The nanobody in this case covered a largely nonpolar stretch of Prp, a ribosomal processing cysteine protease from Enterococcus. The surface consisted of one face of a helix, the strands flanking it and the loops at its rim.

Target sequence: MIKATFKKNDDYFSSITMNGHAQFSEKGTDIVCAGVSALFITIINELSGEVGVTNSENGQTISFEPTRKNAILLTTLLHGLESIEMQYPENVCVEVIE

Starting nanobody: EVQLVESGGGTVQPGGSLRLSCEVSGTGTYILVEGWDRQAPGKQRELVATIKQNGAINYADSVKGRFAISRDKDKNTVYLEMNNLKPEDTAVYYCDVIIFHFEDMTVSQSWGQGTQVTVSS

Predicted starting complex, target first:
């Protein structure tokens, strides 16, 4: 299962933690991993400012500058991941913490 | 896995120039950000410059206008052009990358071994 946790501070997401075992050796059938990867990479590449990475017991956390552009991008990422979760609830888990 | 090999460090006089190189190799990963950090004796490691996969660049305020980061995809090499060097630029310079791993949906950061830059009169 892929787990994505967004940390929200007021009206902005400040960080994401993501991890999970995604790929099985079956005939390249992991369309969930492909969708998550493409969405994540695309959004992260468009963020403005510095991107920080910290290690924790629960995986690597990515932190962002609190800009209006970044807030829109991270909300888009959240909604995209939630849409995948709705179709593949056993494969993707998305949560928001404050 | 990703391997990082820095080169190009050395000793120069104030006002001099150096070009650092970092060869980046590896498979099974997507490089999100490439960059350079530095650590002076007795100080914390600090970010110097980054370049994202889409070409977006960011610099620390202390090096803006003097340093230039660039990437040659054909050579898998990231460069740091350092001009108008000052004694406070003396540090070990580390190439670093932020990597997305397709197998487990994780992000990690890796650094090279470092290359010494010394600016002395």
């Amino acid at each position: 299962m892929i787990k994505a946790t967004f940390k929200k501070n007021d009206d902005y997401f400040s960080s994401i933690t993501m991890n999970g075992h995604a790929q099985f050796s079956e005939k390249g059938t992991d369309i969930v991993c492909a969708g998550v990867s493409a969405l994540f990479i695309t959004i992260i590449n468009e963020l403005s400012g510095e991107v920080g990475v910290t290690n924790s017991e629960n995986g690597q956390t990515i932190s962002f500058e609190p800009t209006r552009k970044n807030a829109i991008l991270l909300t888009t990422l959240l909604h995209g991941l939630e849409s995948i979760e709705m179709q593949y609830p056993e494969n993707v888990c998305v949560e928001v913490i404050e | 896995e990703v391997q990082l090999v820095e080169s190009g460090g050395g000793t120069v006089q104030p006002g001099g120039s150096l070009r650092l190189s970092c060869e980046v190799s590896g498979t099974g990963t997507y490089i999100l950000v490439e960059g350079w950090d530095r650590q002076a004796p007795g100080k914390q490691r600090e970010l110097v410059a980054t370049i994202k996969q889409n070409g977006a660049i960011n610099y620390a305020d202390s090096v803006k206008g003097r340093f230039a980061i660039s990437r040659d995809k054909d050579k898998n090499t990231v460069y740091l052009e350092m001009n108008n060097l000052k004694p406070e630029d003396t540090a070990v310079y580390y190439c670093d990358v932020i990597i997305f791993h397709f197998e487990d949906m994780t992000v990690s950061q890796s650094w090279g071994q470092g290359t010494q830059v010394t600016v002395s009169s």

Residues are numbered sequentially along each chain, not by an antibody convention. The target's helix presented C33, V36, S37, F40, I41, I44 and N45, with strand residues M18, N19, V53 and I62 alongside. The binder's CDR3 lay across helix and strands, CDR1 met the helix around I41 to N45, and CDR2 reached the loop beyond it.

All structures and outcomes described here came from computation, and none was checked by experiment. Each variant was built from and compared with the best design so far, called the reference. Edits always name binder residues.

## Variant 1: Y30E, F100I, S108G

In the starting design, Y30 of CDR1 rested on the target's I41 and hydrogen-bonded to N45. In CDR3, F100 lay against target residues M18, S37, F40 and I41, while S108 only grazed V53 and Q60. With Y30E, F100I and S108G together, predicted affinity fell sharply. The binder could not be placed reliably on the target. Removing two aromatic rings from the helix face was a plausible cause, although the loss could not be assigned to any one edit.

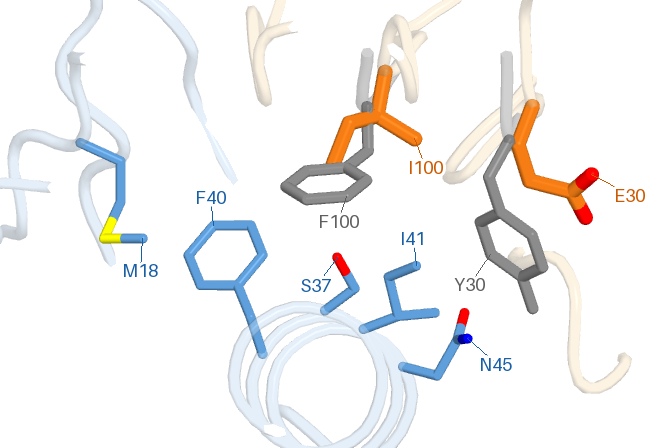
F100I and Y30E near the target's M18, S37, F40, I41 and N45, with old side chains in gray, new ones in orange and target residues in blue. Dashes in these pictures mark polar contacts in a single prediction; the text counts only contacts that most of the models share.

## Variant 2: F102W

F102W enlarged a CDR3 ring that sat on the target's S37 and I41. In the model, the change seemed to hurt binding. Tryptophan kept both partners, and the binder's M105 even gained contacts with G20, V36 and S37, so the contacts did not explain the decline. The larger indole may have fitted this spot less comfortably.

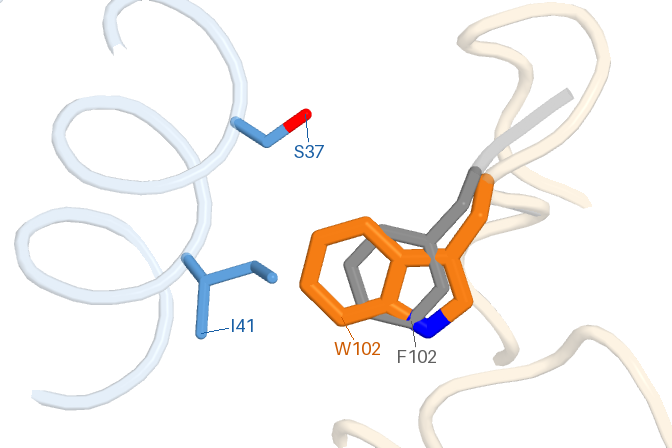
F102W beside the target's S37 and I41.

## Variant 3: E103M

E103M removed a negative charge from a CDR3 position that only brushed the target's G20 and H21. The edit was expected to weaken binding, and no dependable pose emerged. So light a contact hardly accounted for this, though the glutamate may have benefited from the positive charge of the target's nearby K27.

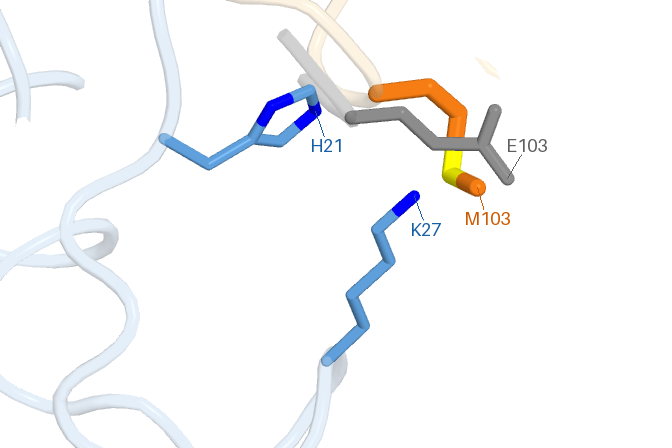
E103M with the target's H21 and K27.

## Variant 4: I98V

I98V shortened a CDR3 side chain that met the target's V51 and V53. The variant was predicted to bind worse. Valine still reached V53 but no longer V51, suggesting that one carbon fewer left this nonpolar patch less well filled.

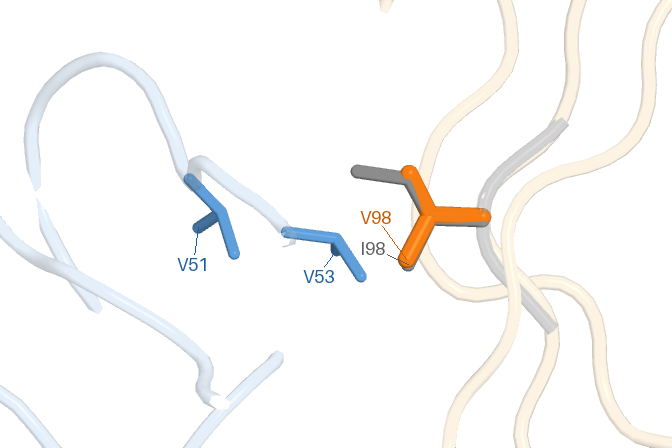
I98V next to the target's V51 and V53.

## Variant 5: Y30N, L32Y, N54L

These edits replaced Y30, with its contacts to the target's I41 and N45; L32, which leaned on I44; and N54 of CDR2, which hydrogen-bonded to the backbone of N45. With all three in place, computed affinity dropped steeply. The model found no convincing arrangement of the complex. Leucine could not have supplied the side-chain hydrogen bond of N54, and asparagine lacked the reach of Y30, but their separate costs, and the effect of L32Y, remained unknown.

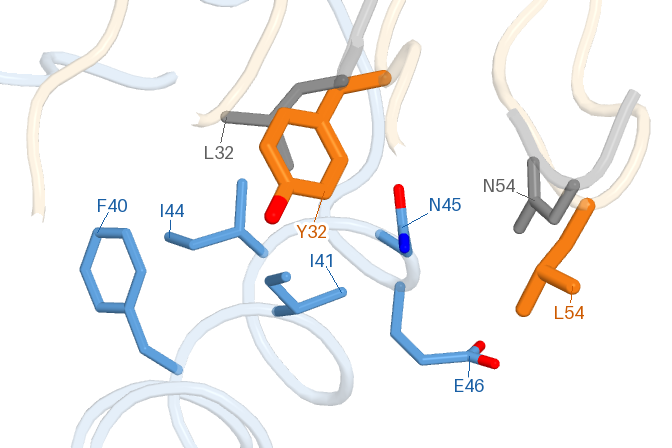
L32Y and N54L near the target's F40, I41, I44, N45 and E46.

## Variant 6: Y30Q, E103P, T106V

Here the binder gave up Y30 on the target's I41 and N45, E103 at the edge of G20 and H21, and T106 against N19. The combination appeared to do great harm to predicted binding. The pose became uncertain. Proline might have distorted CDR3, and valine lacked the threonine hydroxyl, but the loss of the tyrosine could have been enough by itself.

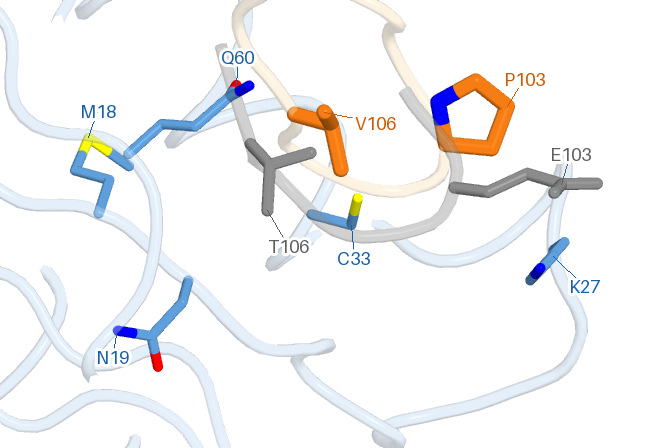
E103P and T106V among the target's M18, N19, K27, C33 and Q60.

## Variant 7: D104R

D104R reversed the charge of a CDR3 residue whose backbone hydrogen-bonded to that of the target's G20. It was expected to leave binding about as it was. Arginine preserved the bond. Next door, the binder's M105 gained a backbone bond to N19 and exchanged contacts with M18 and C33 for V36 and S37. An interaction made through the main chain probably left the side chain free to vary, and the aspartate was retained.

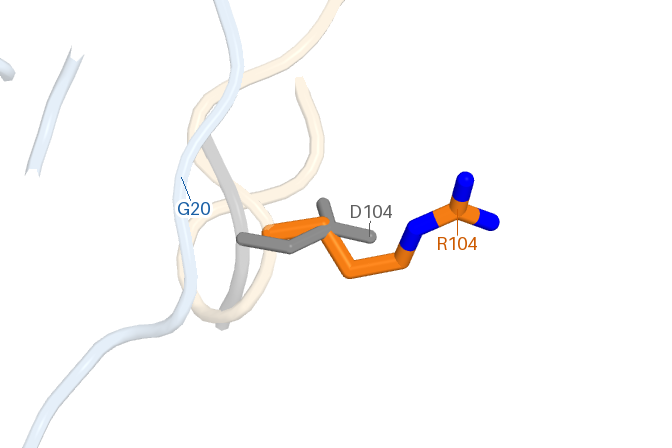
D104R at the target's G20.

## Variant 8: L32F

L32F put an aromatic ring in CDR1 where leucine had touched only the target's I44. The modelled variant bound better and became the reference. Phenylalanine spread over F40, I41, I44 and N45. The binder's Y30 also settled against N45 and its M105 against S37, while its framework residue L47 left the target's E50. The broad ring probably buried nonpolar helix surface that leucine had left uncovered.

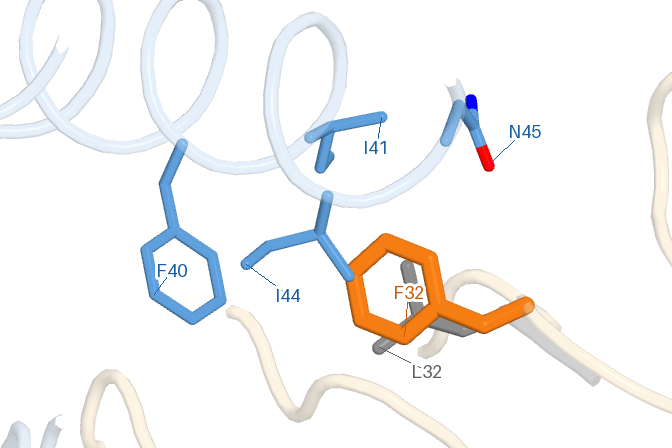
L32F against the target's F40, I41, I44 and N45.

## Variant 9: F32M, I98L, V107Q

In the new reference, F32 covered the target's helix from F40 to N45, I98 touched V53, and V107 of CDR3 sat against F40 and I62. Replacing them with methionine, leucine and glutamine greatly decreased predicted affinity. No trustworthy pose remained. Trading a rigid ring for a flexible chain and pushing an amide into a nonpolar site were both possible costs, but this variant could not separate them from each other or from I98L.

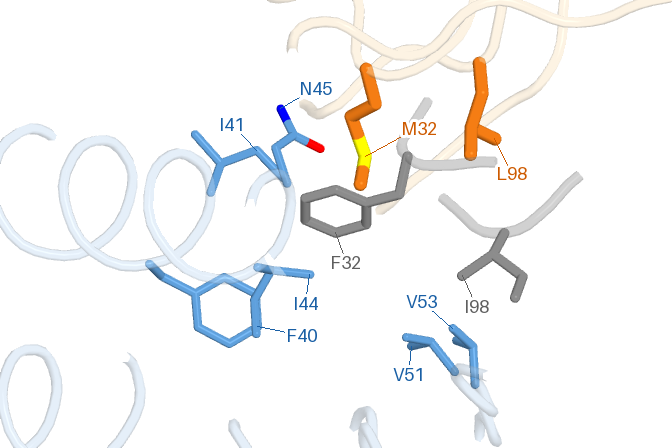
F32M and I98L with the target's F40, I41, I44, N45, V51 and V53.

## Variant 10: Y30L

Y30L alone replaced the tyrosine that lay on the target's I41 and N45 and hydrogen-bonded to the latter. By the model's estimate, the change hurt binding badly. The binder no longer docked with any certainty. Leucine offered neither a flat ring nor a polar group, so nonpolar bulk alone was apparently insufficient here.

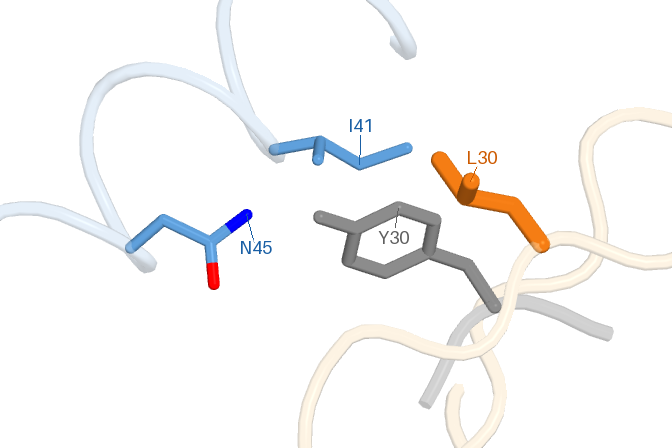
Y30L beside the target's I41 and N45.

## Variant 11: I98K

I98K introduced a long, charged side chain where isoleucine had contacted the target's V53. The edit was predicted to weaken binding. Lysine kept that contact and hydrogen-bonded to the backbone of V51, and the binder's V107 also reached V53. However, the binder's F32 lost F40, I41 and N45. The new bond probably did not repay the loosened packing on the helix.

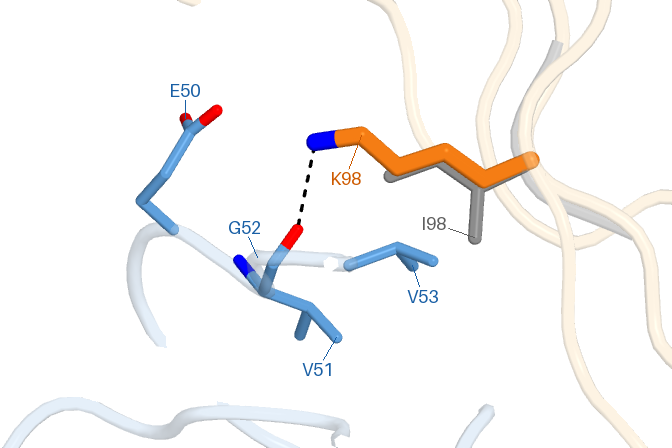
I98K near the target's E50, V51, G52 and V53.

## Variant 12: F102L

F102L exchanged the ring on the target's S37 and I41 for a smaller, branched side chain. The variant bound far worse in the prediction. Leucine scarcely reached either partner. The binder's Y30 and F32 both lost their packing against N45, and its M105 left M18, though it gained a backbone bond to N19. The phenyl ring may therefore have helped seat its neighbours as well as making contacts of its own.

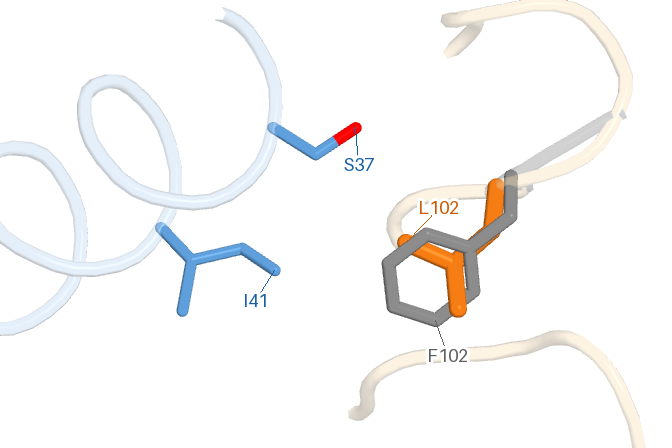
F102L with the target's S37 and I41.

## Variant 13: K52Y, E103Y, Q109W

K52 of CDR2 had hydrogen-bonded to the backbone of the target's L47 and G49. E103 lay at the fringe of H21 and K27, and Q109 at that of V53 and Q60. When all three became aromatic, computed affinity declined severely. The complex had no well-defined pose. Tyrosine was unlikely to reproduce the way a lysine amine engages backbone carbonyls, although either of the other edits could also have been responsible.

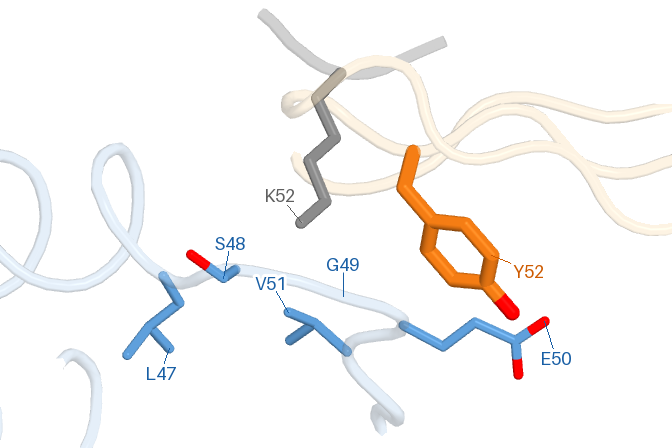
K52Y at the target's L47, S48, G49, E50 and V51.

## Variant 14: Y30Q

Y30Q, this time alone, put an amide in place of the tyrosine that engaged the target's I41 and N45. The change seemed very damaging to predicted binding. Again the binder's position could not be established. Glutamine can form hydrogen bonds, so polarity alone appeared no more adequate than the nonpolar bulk of leucine. The site probably needed a ring as well.

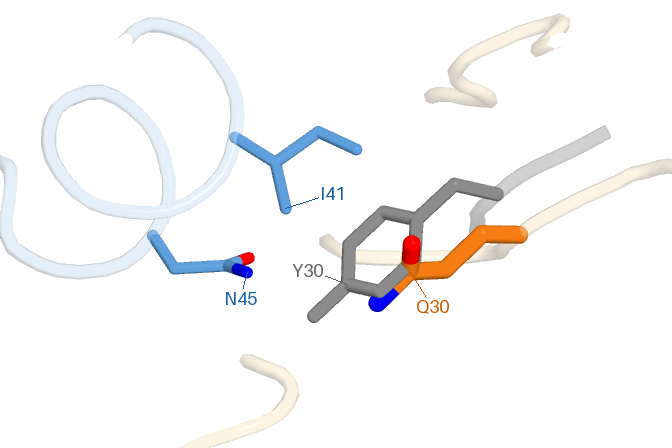
Y30Q next to the target's I41 and N45.

## Variant 15: F102G

F102G removed the whole side chain that had covered the target's S37 and I41. It was expected to weaken binding greatly. Glycine kept only a faint contact with S37, and the binder's M105 lost its own contact there. Bare helix surface and a more flexible CDR3 were the likely penalties.

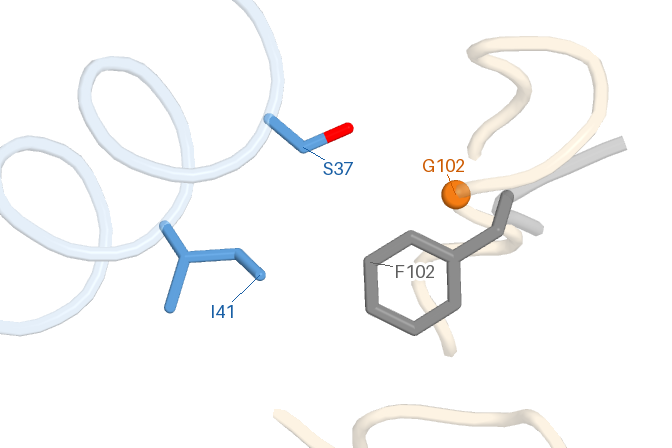
F102G beside the target's S37 and I41.

## Variant 16: M105Q

M105Q placed a polar side chain of similar length where methionine had nestled among the target's I2, M18, N19, C33 and S37. The variant was computed to bind less well. Glutamine kept I2 and C33 and hydrogen-bonded to S37, and the binder's E103 came against K27, but the packing on M18 and N19 disappeared. This mostly nonpolar pocket seemed better suited to a thioether than to an amide, which is costly to take out of water.

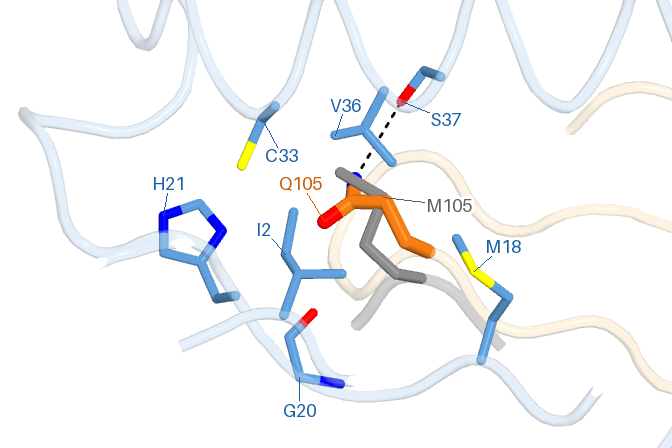
M105Q among the target's I2, M18, G20, H21, C33, V36 and S37.

## Variant 17: Y30H, D104T, T106S

Before these edits, Y30 engaged the target's I41 and N45, D104 paired with the backbone of G20, and T106 rested on N19. With the three substitutions, predicted affinity increased, and the variant became the reference.

Histidine kept the I41 contact and the hydrogen bond to N45, consistent with a need for a ring bearing a polar group. T104 and S106 kept their predecessors' contacts. The binder's M105 gained packing on G20 and a backbone bond to N19, and a backbone bond to the target's Q60 passed from S108 to Q109. CDR3 may have lain better along the target's strand, but no single edit could be credited.

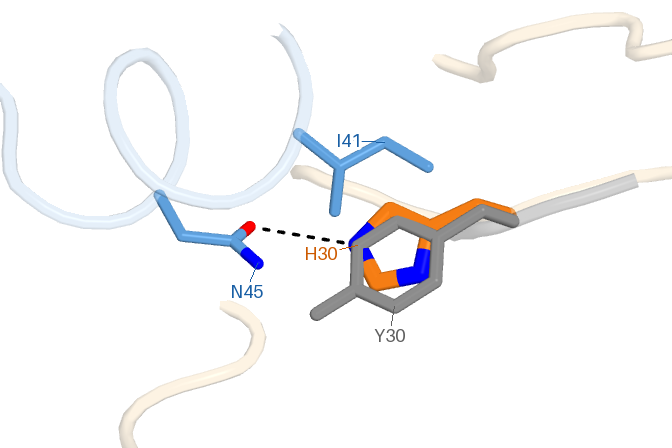
Y30H against the target's I41 and N45.

## Variant 18: F32E

F32E put a carboxylate in place of the ring spanning the target's F40, I41, I44 and N45. The change appeared to hurt modelled binding severely. No credible pose was found, probably because the edit both removed broad packing and brought a charge onto nonpolar surface.

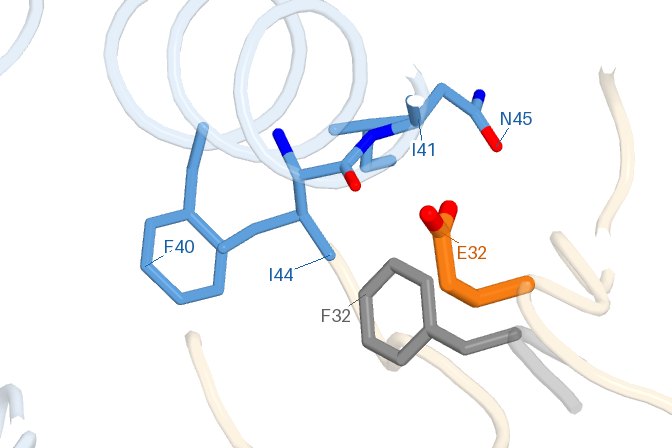
F32E with the target's F40, I41, I44 and N45.

## What the predictions favored

The best design was variant 17, which differed from the start by Y30H, L32F, D104T and T106S. It was predicted to bind far better than the starting nanobody, although its modelled interface was only moderately certain.

Final nanobody: EVQLVESGGGTVQPGGSLRLSCEVSGTGTHIFVEGWDRQAPGKQRELVATIKQNGAINYADSVKGRFAISRDKDKNTVYLEMNNLKPEDTAVYYCDVIIFHFETMSVSQSWGQGTQVTVSS

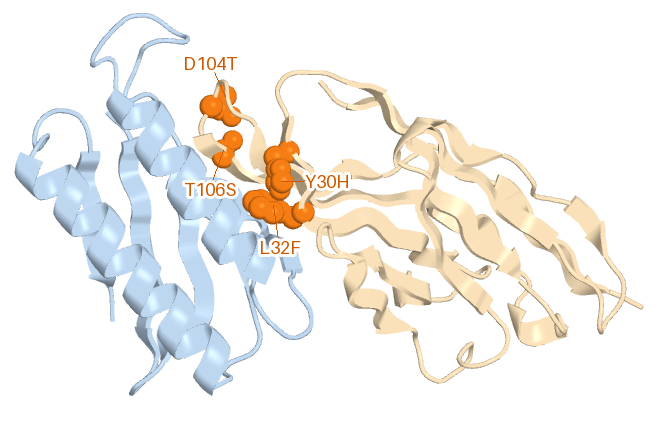
The whole final complex, with the target in pale blue, the binder in pale orange and the side chains that differ from the start as orange spheres.

Above all, the predictions favored aromatic cover for the target's helix. Phenylalanine did best at binder positions 32 and 102, and at 102 both larger and smaller replacements fared worse. Position 30 suited a ring able to hydrogen-bond to N45, either tyrosine or histidine. F100 also lay on the helix but was never varied alone.

Beside the helix, the model preferred methionine at 105 for the pocket around the target's I2 and M18, and isoleucine at 98 against V53. At the rim it favored E103 over methionine, and in the final complex that glutamate formed a salt bridge with the target's K27. The binder's V107 on F40 and I62, K52 on the backbone of L47 and G49, and N58 bonded to E50 completed the main contacts, though none was tested singly. Position 104 bound through its backbone and tolerated different side chains.

The changes to avoid, according to the predictions, were removing rings from the helix face, shortening well-fitted nonpolar side chains, and putting charges or amides into nonpolar sites, even when they brought a new hydrogen bond.